# Design review of a minibinder against a DUF1798 family protein

The target was a DUF1798 family protein from Bacillaceae.

Target sequence: MTENHQLMEYTTKLLEAVEYALDTFYKVKESGVDKDFYEIVRPFANQIKELNDKWKEMATEWVQKSKPDYLNKIQINTAADHIEIISIQAFFTQTSKKRFLDSAKSVKYILQTLLDALKNETK

Starting binder sequence: SLFEELERIHAELARGGTSDARRYATWLGLALGQARKDGPAYANGITSEEIELLREVIREAIRRSQ

Predicted complex (target, then binder):
């Protein structure tokens, strides 16, 4: 698997994780009940941490090499930071709706922008 | 007690300046919040391996602040 294919795979998995976090966030807000830490939060957060750390490393290297006009290292770092926090905050009833949705929107934009760029390169 | 030890670890993580320290402060804060509702024994599900990981995150945050 090429480095770009691996980066595409990780970017796609993180997009799926953000969508899952968004769905969970709405369900938790509706129910008013936090998700169980050991059964739900810990397994998800640990899985996402592993993916996110590898994604951040690969995406940073890609940006440094490809030097696109529309995506920089600061945006990659910001997305990684937001992913780390929203992967936990989604399960917590007290999380601000505005702040969570703004973070998720920002992350999705960055992930989709990178994914589209990678798909264009592999053609 | 384990709960009291984890509260001290949480305070150290919350003071950490690294991304990992922030993340694990949030992670542990959720677990401890549930322990406050269900009773401190709820925290017993946090493993010795996880506690060592949390301590290493604190050590790294201190190292990077120097």
């Amino acid at each position: 698997m090429t480095e770009n294919h691996q980066l595409m795979e990780y970017t796609t998995k993180l997009l799926e994780a953000v969508e899952y976090a968004l769905d969970t966030f709405y369900k938790v807000k509706e129910s008013g009940v936090d998700k169980d830490f050991y059964e739900i939060v810990r397994p998800f957060a640990n899985q996402i941490k592993e993916l996110n750390d590898k994604w951040k490393e690969m995406a940073t290297e890609w940006v440094q090499k490809s030097k696109p006009d529309y995506l920089n290292k600061i945006q990659i770092n910001t997305a990684a930071d937001h992913i780390e926090i929203i992967s936990i905050q989604a399960f917590f009833t007290q999380t601000s709706k505005k702040r969570f949705l703004d973070s998720a929107k920002s992350v999705k934009y960055i992930l989709q922008t990178l994914l589209d760029a990678l798909k264009n390169e592999t053609k | 007690s384990l709960f009291e030890e984890l509260e001290r670890i949480h305070a150290e993580l919350a003071r950490g300046g690294t991304s990992d320290a922030r993340r694990y402060a949030t992670w542990l804060g959720l677990a401890l919040g549930q322990a406050r509702k269900d009773g401190p024994a709820y925290a017993n599900g946090i493993t010795s391996e996880e506690i060592e990981l949390l301590r290493e995150v604190i050590r790294e945050a201190i190292r990077r602040s120097q």

Every structure described here was a computed model of the binder with its target, and every outcome was a prediction rather than a measurement.

1. The first candidate carried Trp27Tyr in the binder's second helix, where the tryptophan lay against target Phe37, Arg42 and Ile88. With this substitution, the binder was predicted to bind far less readily than the starting design, which remained the incumbent (the best design so far). The candidate could not be placed on the target with confidence. A smaller ring may have covered this patch less well, but there were no dependable contacts to confirm that.

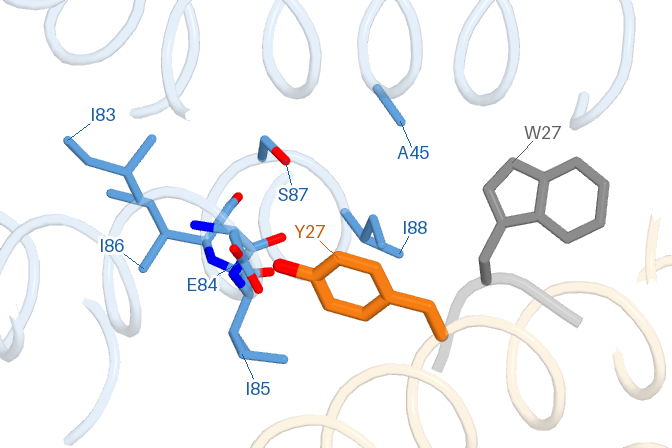
Trp27Tyr is shown with the old side chain in gray, the new one in orange and target residues, including Ala45, Glu84 and Ile88, in blue. Dashes in these pictures mark polar contacts in a single prediction; the description keeps to bonds found in a majority of the models.

2. Glu50Ile changed a glutamate in the binder's fourth helix that rested on target Arg42 and formed a salt bridge with it. Placed in the incumbent, it shifted predicted binding sharply for the worse. No reliable binding arrangement emerged. Isoleucine has no charge with which to pair an arginine, so loss of the salt bridge was a likely cause.

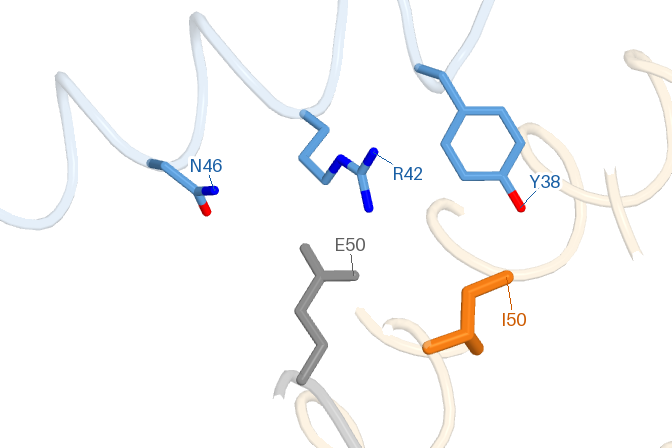
Binder Glu50Ile is shown with target Tyr38, Arg42 and Asn46.

3. Gln34Leu altered the binder's second helix, where the glutamine hydrogen-bonded to the backbone of target Lys35 and Phe37 and also leaned on Phe37. When it was modeled, the complex was greatly destabilized, and the binder's position became uncertain. Leucine is similar in size to glutamine but lacks the amide, so it probably left the backbone of that target loop without a polar partner.

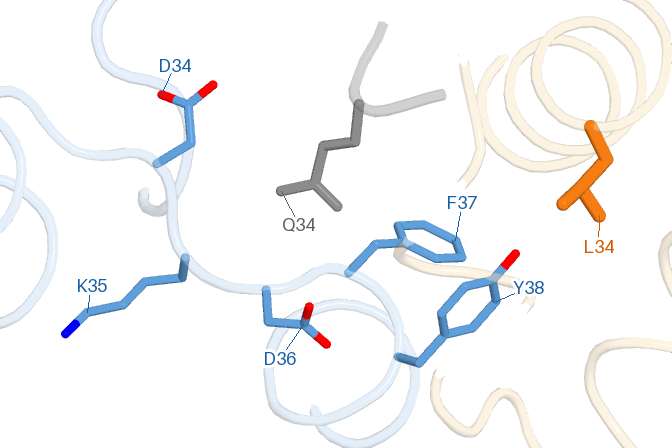
Binder Gln34Leu is shown beside the target loop running from Asp34 to Tyr38.

4. Ile46Val shortened a side chain in the loop between the binder's third and fourth helices. The isoleucine sat against target Tyr38 and hydrogen-bonded to it through its own backbone. With valine there, predicted affinity fell far below the incumbent's. The model settled on no trustworthy placement, leaving thinner coverage of the target tyrosine as only a possible explanation.

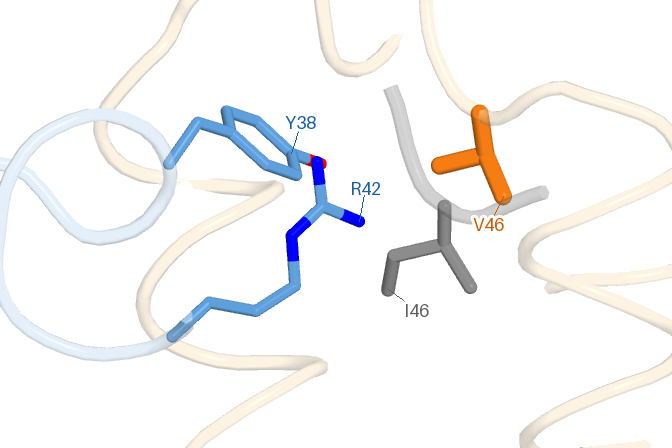
Binder Ile46Val is shown with target Tyr38 and Arg42.

5. Asp38Lys reversed a charge on the binder's second helix, at a position with no consistent target contact. This candidate was predicted to engage the target far more strongly than the incumbent did, and it took the incumbent's place. The new lysine formed a salt bridge with target Asp36. Elsewhere, binder Arg23 gained a salt bridge with target Glu84 while drawing near the like-charged target Lys49. Binder Leu30 exchanged target Phe37 and Val41 for Ile88, and binder Gln34 stopped leaning on target Phe37. The target loop here carried both Asp34 and Asp36, so offering it a positive charge in place of a negative one plausibly accounted for the gain.

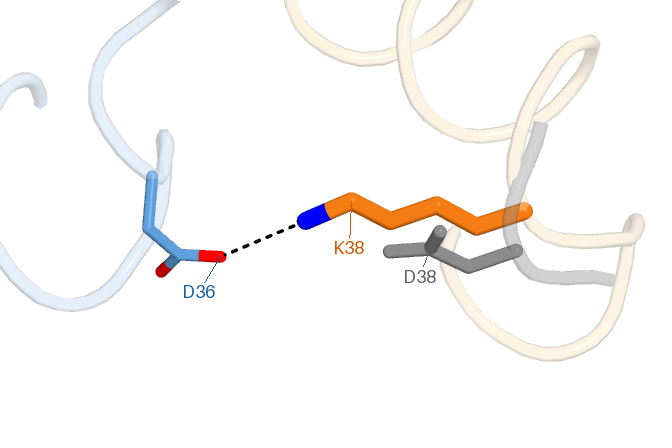
Binder Asp38Lys is shown with target Asp36.

6. Leu30Lys was made in the new incumbent, whose second-helix leucine contacted target Ile88 and Phe92. Carrying this lysine, the binder was expected to bind much less readily, and the substitution was dropped. No dependable complex was obtained. The likely difficulty was a charged group among hydrophobic target side chains, where it would shed water without finding a countercharge.

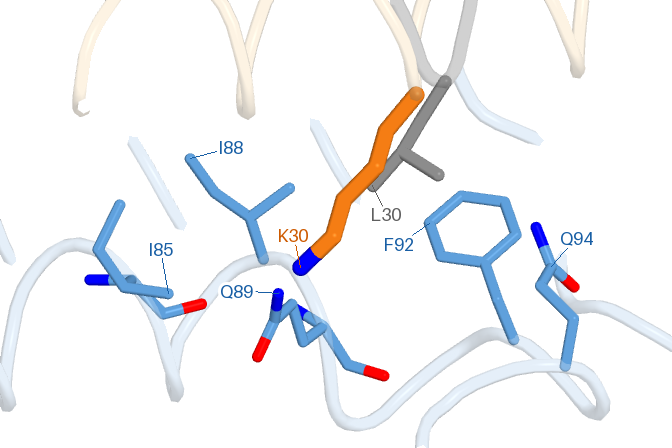
Binder Leu30Lys is shown with target Ile85, Ile88, Gln89, Phe92 and Gln94.

7. Thr47Trp put a large aromatic side chain in the binder loop before the fourth helix, where threonine only grazed target Arg42. Introduced into the incumbent, it moved computed binding strongly in the unfavorable direction. The candidate had no well-defined position on the target, and the threonine's faint contact did not explain so large a loss. Tryptophan may have crowded the interface or distorted the loop between binder Ile46 and Glu50.

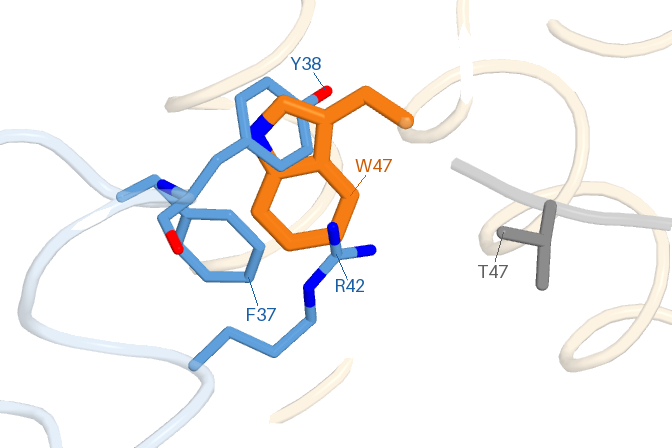
Binder Thr47Trp is shown with target Phe37, Tyr38 and Arg42.

8. Ile46Val was tried again, now in the binder carrying Lys38, where the isoleucine still lay on target Tyr38. When it was modeled, the complex was destabilized, though less severely than in candidate 4, and isoleucine stayed. Valine kept the contact with target Tyr38, so no lost partner explained the result. Both tests were consistent with the extra carbon of isoleucine making a snugger fit against the ring.

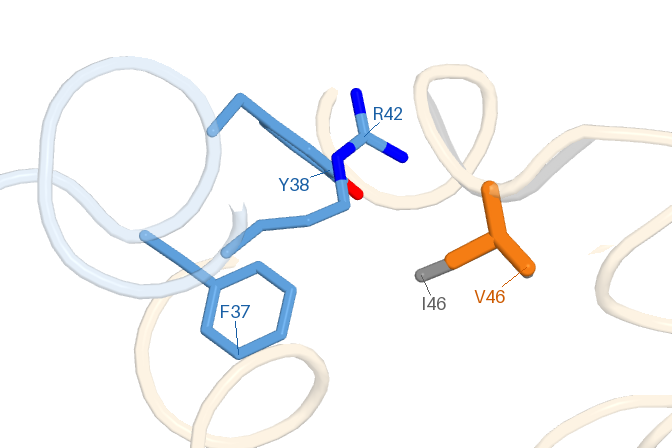
Binder Ile46Val is shown with target Phe37, Tyr38 and Arg42.

9. Trp27His put a smaller, more polar ring where the binder's tryptophan spanned target Phe37, Arg42 and Ile88. Predicted affinity decreased relative to the incumbent. Of those partners, histidine reached only Phe37. Binder Arg22 also lost its salt bridge with target Asp81, and binder Arg23 and Thr26 lost their packing against target Glu84 and Ile88, respectively. New contacts appeared from binder Arg23 to target Asn46, binder Leu30 to target Phe37 and binder Tyr42 to target Asp36, but they evidently did not compensate. Histidine was probably too small to bridge the patch.

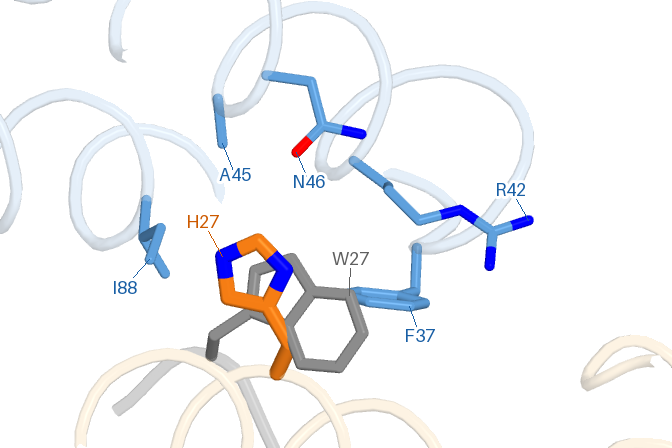
Binder Trp27His is shown with target Phe37, Arg42, Ala45, Asn46 and Ile88.

10. Arg22Lys exchanged one positive side chain for another on the binder's second helix, where the arginine formed a salt bridge with target Asp81. The candidate was predicted to engage the target about as strongly as the incumbent did, and it was not carried forward. Lysine gave up the bridge and merely brushed target Ile85. That suggested the pairing with target Asp81 contributed little, as is common for salt bridges exposed to water.

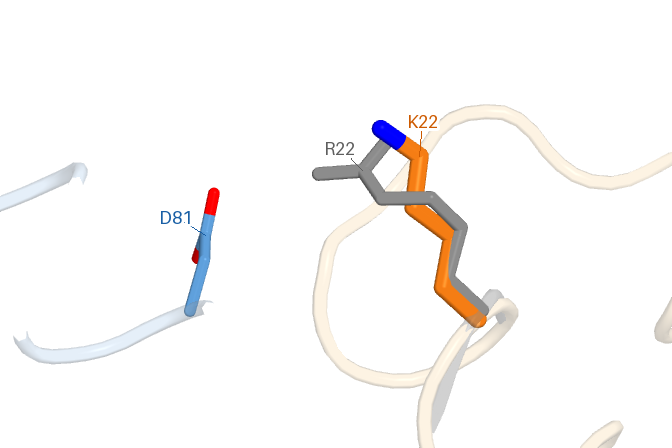
Binder Arg22Lys is shown with target Asp81.

11. Trp27Tyr returned, this time alongside binder Lys38, with the tryptophan again starting out against target Phe37, Arg42 and Ile88. So substituted, the binder was predicted to bind about as before, and the incumbent kept its tryptophan. Tyrosine reached the same target residues, so its ring appeared large enough for the site. The contrast with candidate 1 suggested that tolerance depended on the rest of the interface, perhaps because the salt bridge from binder Lys38 now helped hold the helix in place.

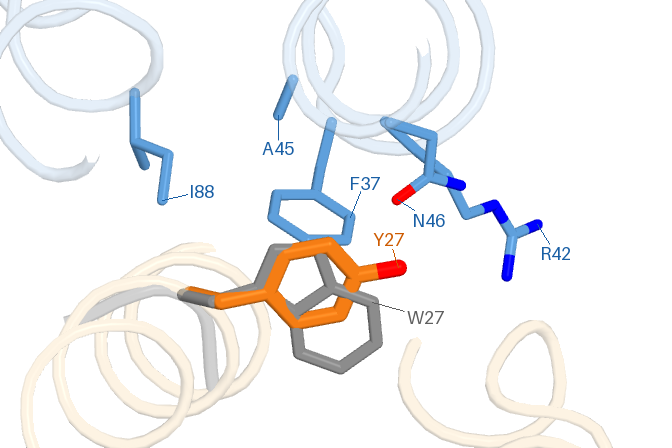
Binder Trp27Tyr is shown with target Phe37, Arg42, Ala45, Asn46 and Ile88.

12. Tyr24Asp placed a negative charge on the binder's second helix, where tyrosine made only glancing contact with target Lys49. In the incumbent, it produced a large unfavorable shift in predicted binding. The model yielded no credible arrangement, despite the opposite charge nearby. The tyrosine's light contact did not account for this. Its ring may have supported neighboring binder side chains, and aspartate is also a poor helix former.

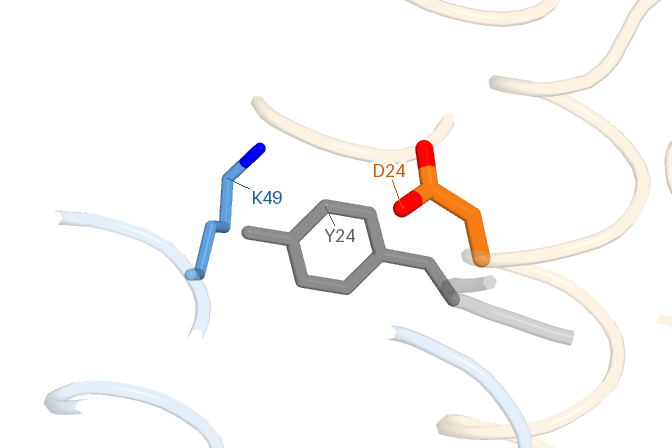
Binder Tyr24Asp is shown with target Lys49.

13. Arg23Phe replaced an arginine of the binder's second helix that hydrogen-bonded to the backbone of target Ala45, lay along target Lys49 and Glu84, and formed a salt bridge with the latter. When it was modeled, the complex was stabilized, and this candidate became the incumbent. Phenylalanine nestled among target Ala45, Lys49, Glu84 and Ile88. Binder Trp27 left target Ile88 and gained a hydrogen bond to target Asn46, while binder Asp20 came near the like-charged target Asp53. The site probably suited a ring because the carbon stems of lysine and glutamate, together with alanine and isoleucine, offered a nonpolar surface. Removing a positive charge from beside target Lys49 may also have helped.

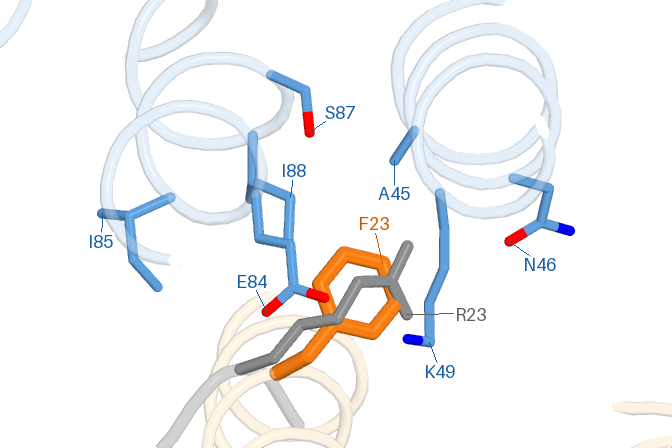
Binder Arg23Phe is shown among target residues including Ala45, Lys49, Glu84 and Ile88.

14. Gly45Tyr added a side chain in the binder's third helix, where the glycine backbone hydrogen-bonded to target Arg42. With the tyrosine, the binder was predicted to bind less readily than the incumbent. The backbone bond survived, the new ring met target Tyr38, and binder Ala31 gained packing and a backbone hydrogen bond with that same residue. However, binder Leu30 moved from target Ile88 to Phe37, binder Gln34 lost its bond to the backbone of target Lys35, and binder Lys37 lost its salt bridge with target Asp34. The added bulk seemed to have nudged the binder out of a better fit.

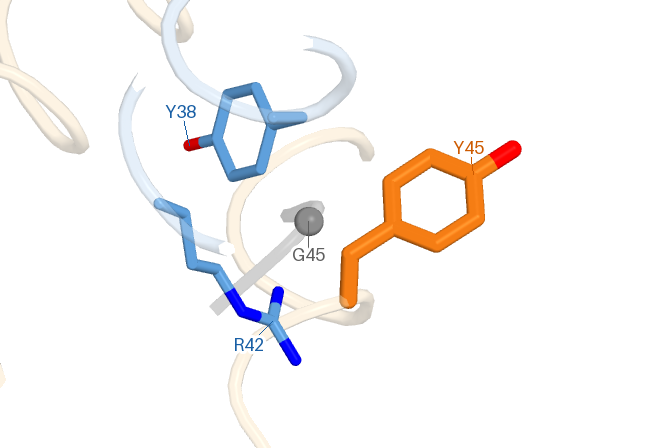
Binder Gly45Tyr is shown with target Tyr38 and Arg42.

15. Tyr24Thr put a small, neutral side chain in place of the binder tyrosine, which in this incumbent rested against target Lys49. The substitution shifted computed binding heavily for the worse, and the binder could not be positioned reliably. Since threonine fared as badly as aspartate had, loss of the ring looked a better explanation than the introduction of charge, although threonine also sits poorly in helices.

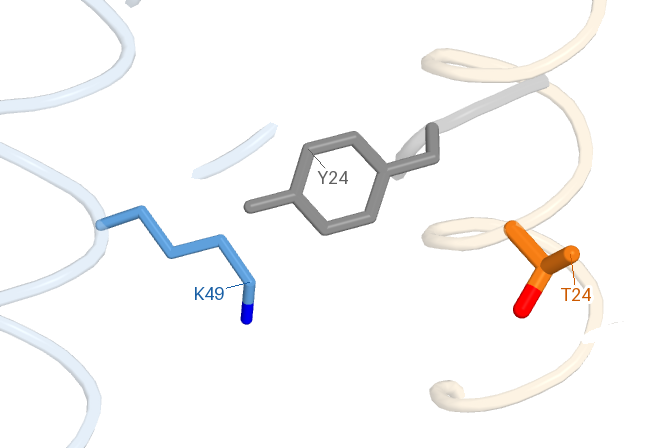
Binder Tyr24Thr is shown with target Lys49.

16. Tyr24Glu replaced the same binder tyrosine, and its contact with target Lys49, with a longer acidic side chain. When it was modeled, the complex was severely destabilized, and again no convincing placement resulted. Glutamate favors helices and could in principle pair with a lysine, so neither property seemed sufficient. All the substitutions at this position had removed the aromatic side chain, which remained the simplest inferred cause.

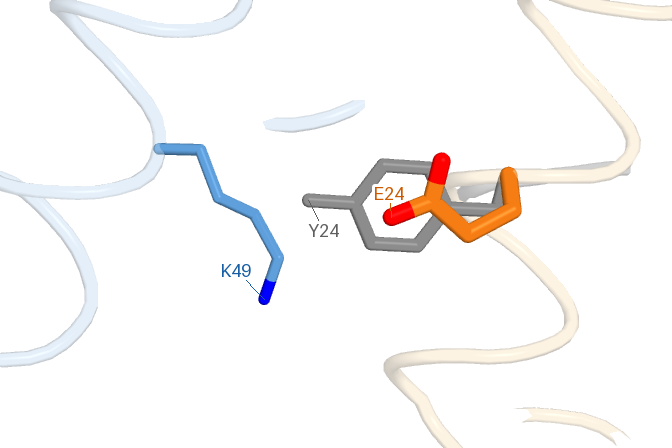
Binder Tyr24Glu is shown with target Lys49.

17. Trp27Ser exchanged the binder tryptophan for a small polar residue. In this incumbent, the tryptophan lay on target Phe37 and Arg42 and hydrogen-bonded to target Asn46. Predicted affinity dropped far below the incumbent's. Serine retained contact with target Phe37 alone. Taken with the histidine and tyrosine candidates, this suggested that the site needed a broad aromatic surface, with tyrosine a borderline case that depended on its surroundings.

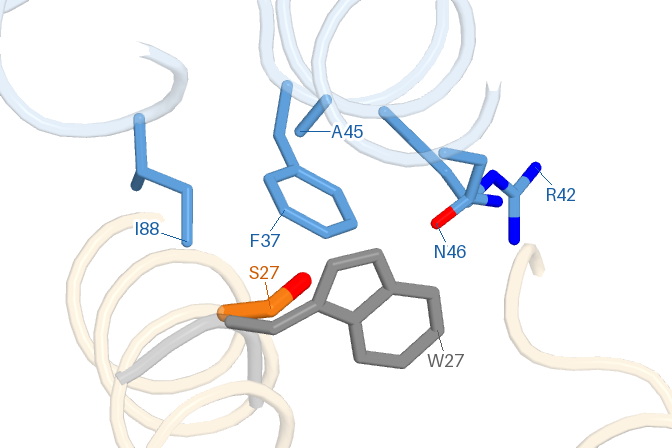
Binder Trp27Ser is shown with target Phe37, Arg42, Ala45, Asn46 and Ile88.

18. Leu30Ala shortened the binder's second-helix leucine, which touched target Ile88 and Phe92. The candidate was predicted to engage the target more strongly than the incumbent did, and it was kept. Alanine contacted target Phe37 and Phe92. A small nonpolar side chain may have let the helix sit more comfortably against these rings, though the contacts alone did not establish that. This reading also fitted the poor result with lysine, which is both long and charged.

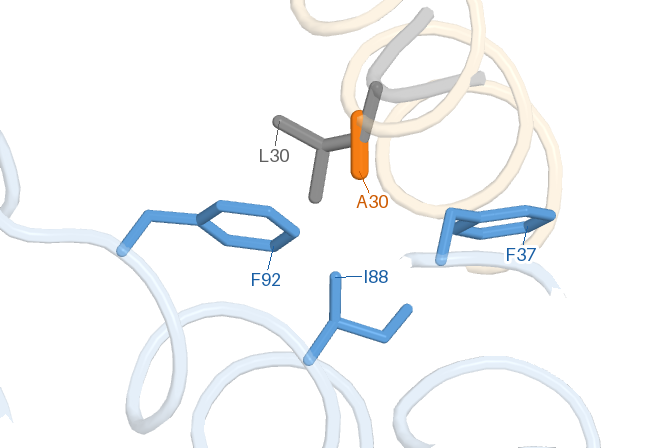
Binder Leu30Ala is shown with target Phe37, Ile88 and Phe92.

The best design overall was candidate 18, carrying Arg23Phe+Leu30Ala+Asp38Lys. Its predicted binding was far better than that of the starting design, and its interface was modeled with confidence.

Final binder sequence: SLFEELERIHAELARGGTSDARFYATWLGAALGQARKKGPAYANGITSEEIELLREVIREAIRRSQ

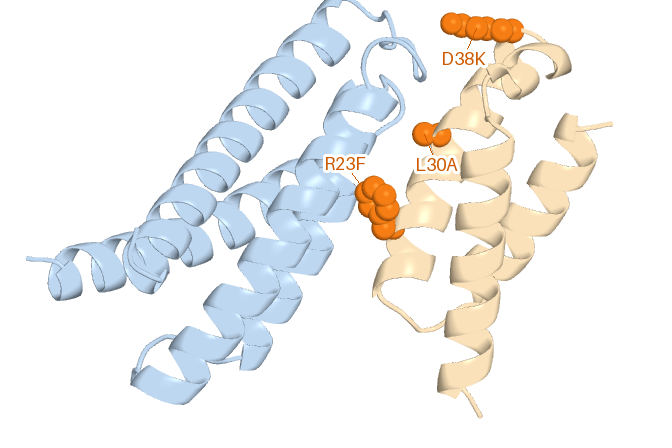
The whole final complex is shown with the target in pale blue, the binder in pale orange and the side chains of Arg23Phe+Leu30Ala+Asp38Lys as orange spheres.

The predictions favored a binder whose second helix presented an aromatic face to the target. Binder Phe23 fitted among target Ala45, Lys49, Glu84 and Ile88, and binder Tyr24 lay against target Lys49. In the final design, binder Trp27 covered target Phe37, Arg42 and once more Ile88, while hydrogen-bonding to target Asn46. Next to these rings, binder position 30 did best with a small nonpolar side chain.

Toward the target's acidic loop, the predictions favored positive charge, with binder Lys38 paired to target Asp36 and binder Lys37, which was never varied, paired to target Asp34. Glutamine was preferred to leucine at binder position 34, although that was tested only in the starting design, and by the end it rested on target Phe92 without its earlier backbone bonds. Further along, the models preferred binder Ile46 against target Tyr38 and the acidic binder Glu50 against target Arg42. Binder Tyr42 engaged target Asp36, Phe37 and Tyr38, but its importance went untested.

The predictions argued against removing the ring at binder position 24, shrinking position 27 to histidine or serine, putting lysine at 30, leaving an acid at 38, adding bulky aromatics at 45 or 47, trimming 46 to valine, or making 50 hydrophobic. They also cautioned against choosing side chains by charge alone: opposite charges suited target Asp36 and Arg42, but around target Lys49 and Glu84, rings at binder positions 23 and 24 fared better than the charged alternatives.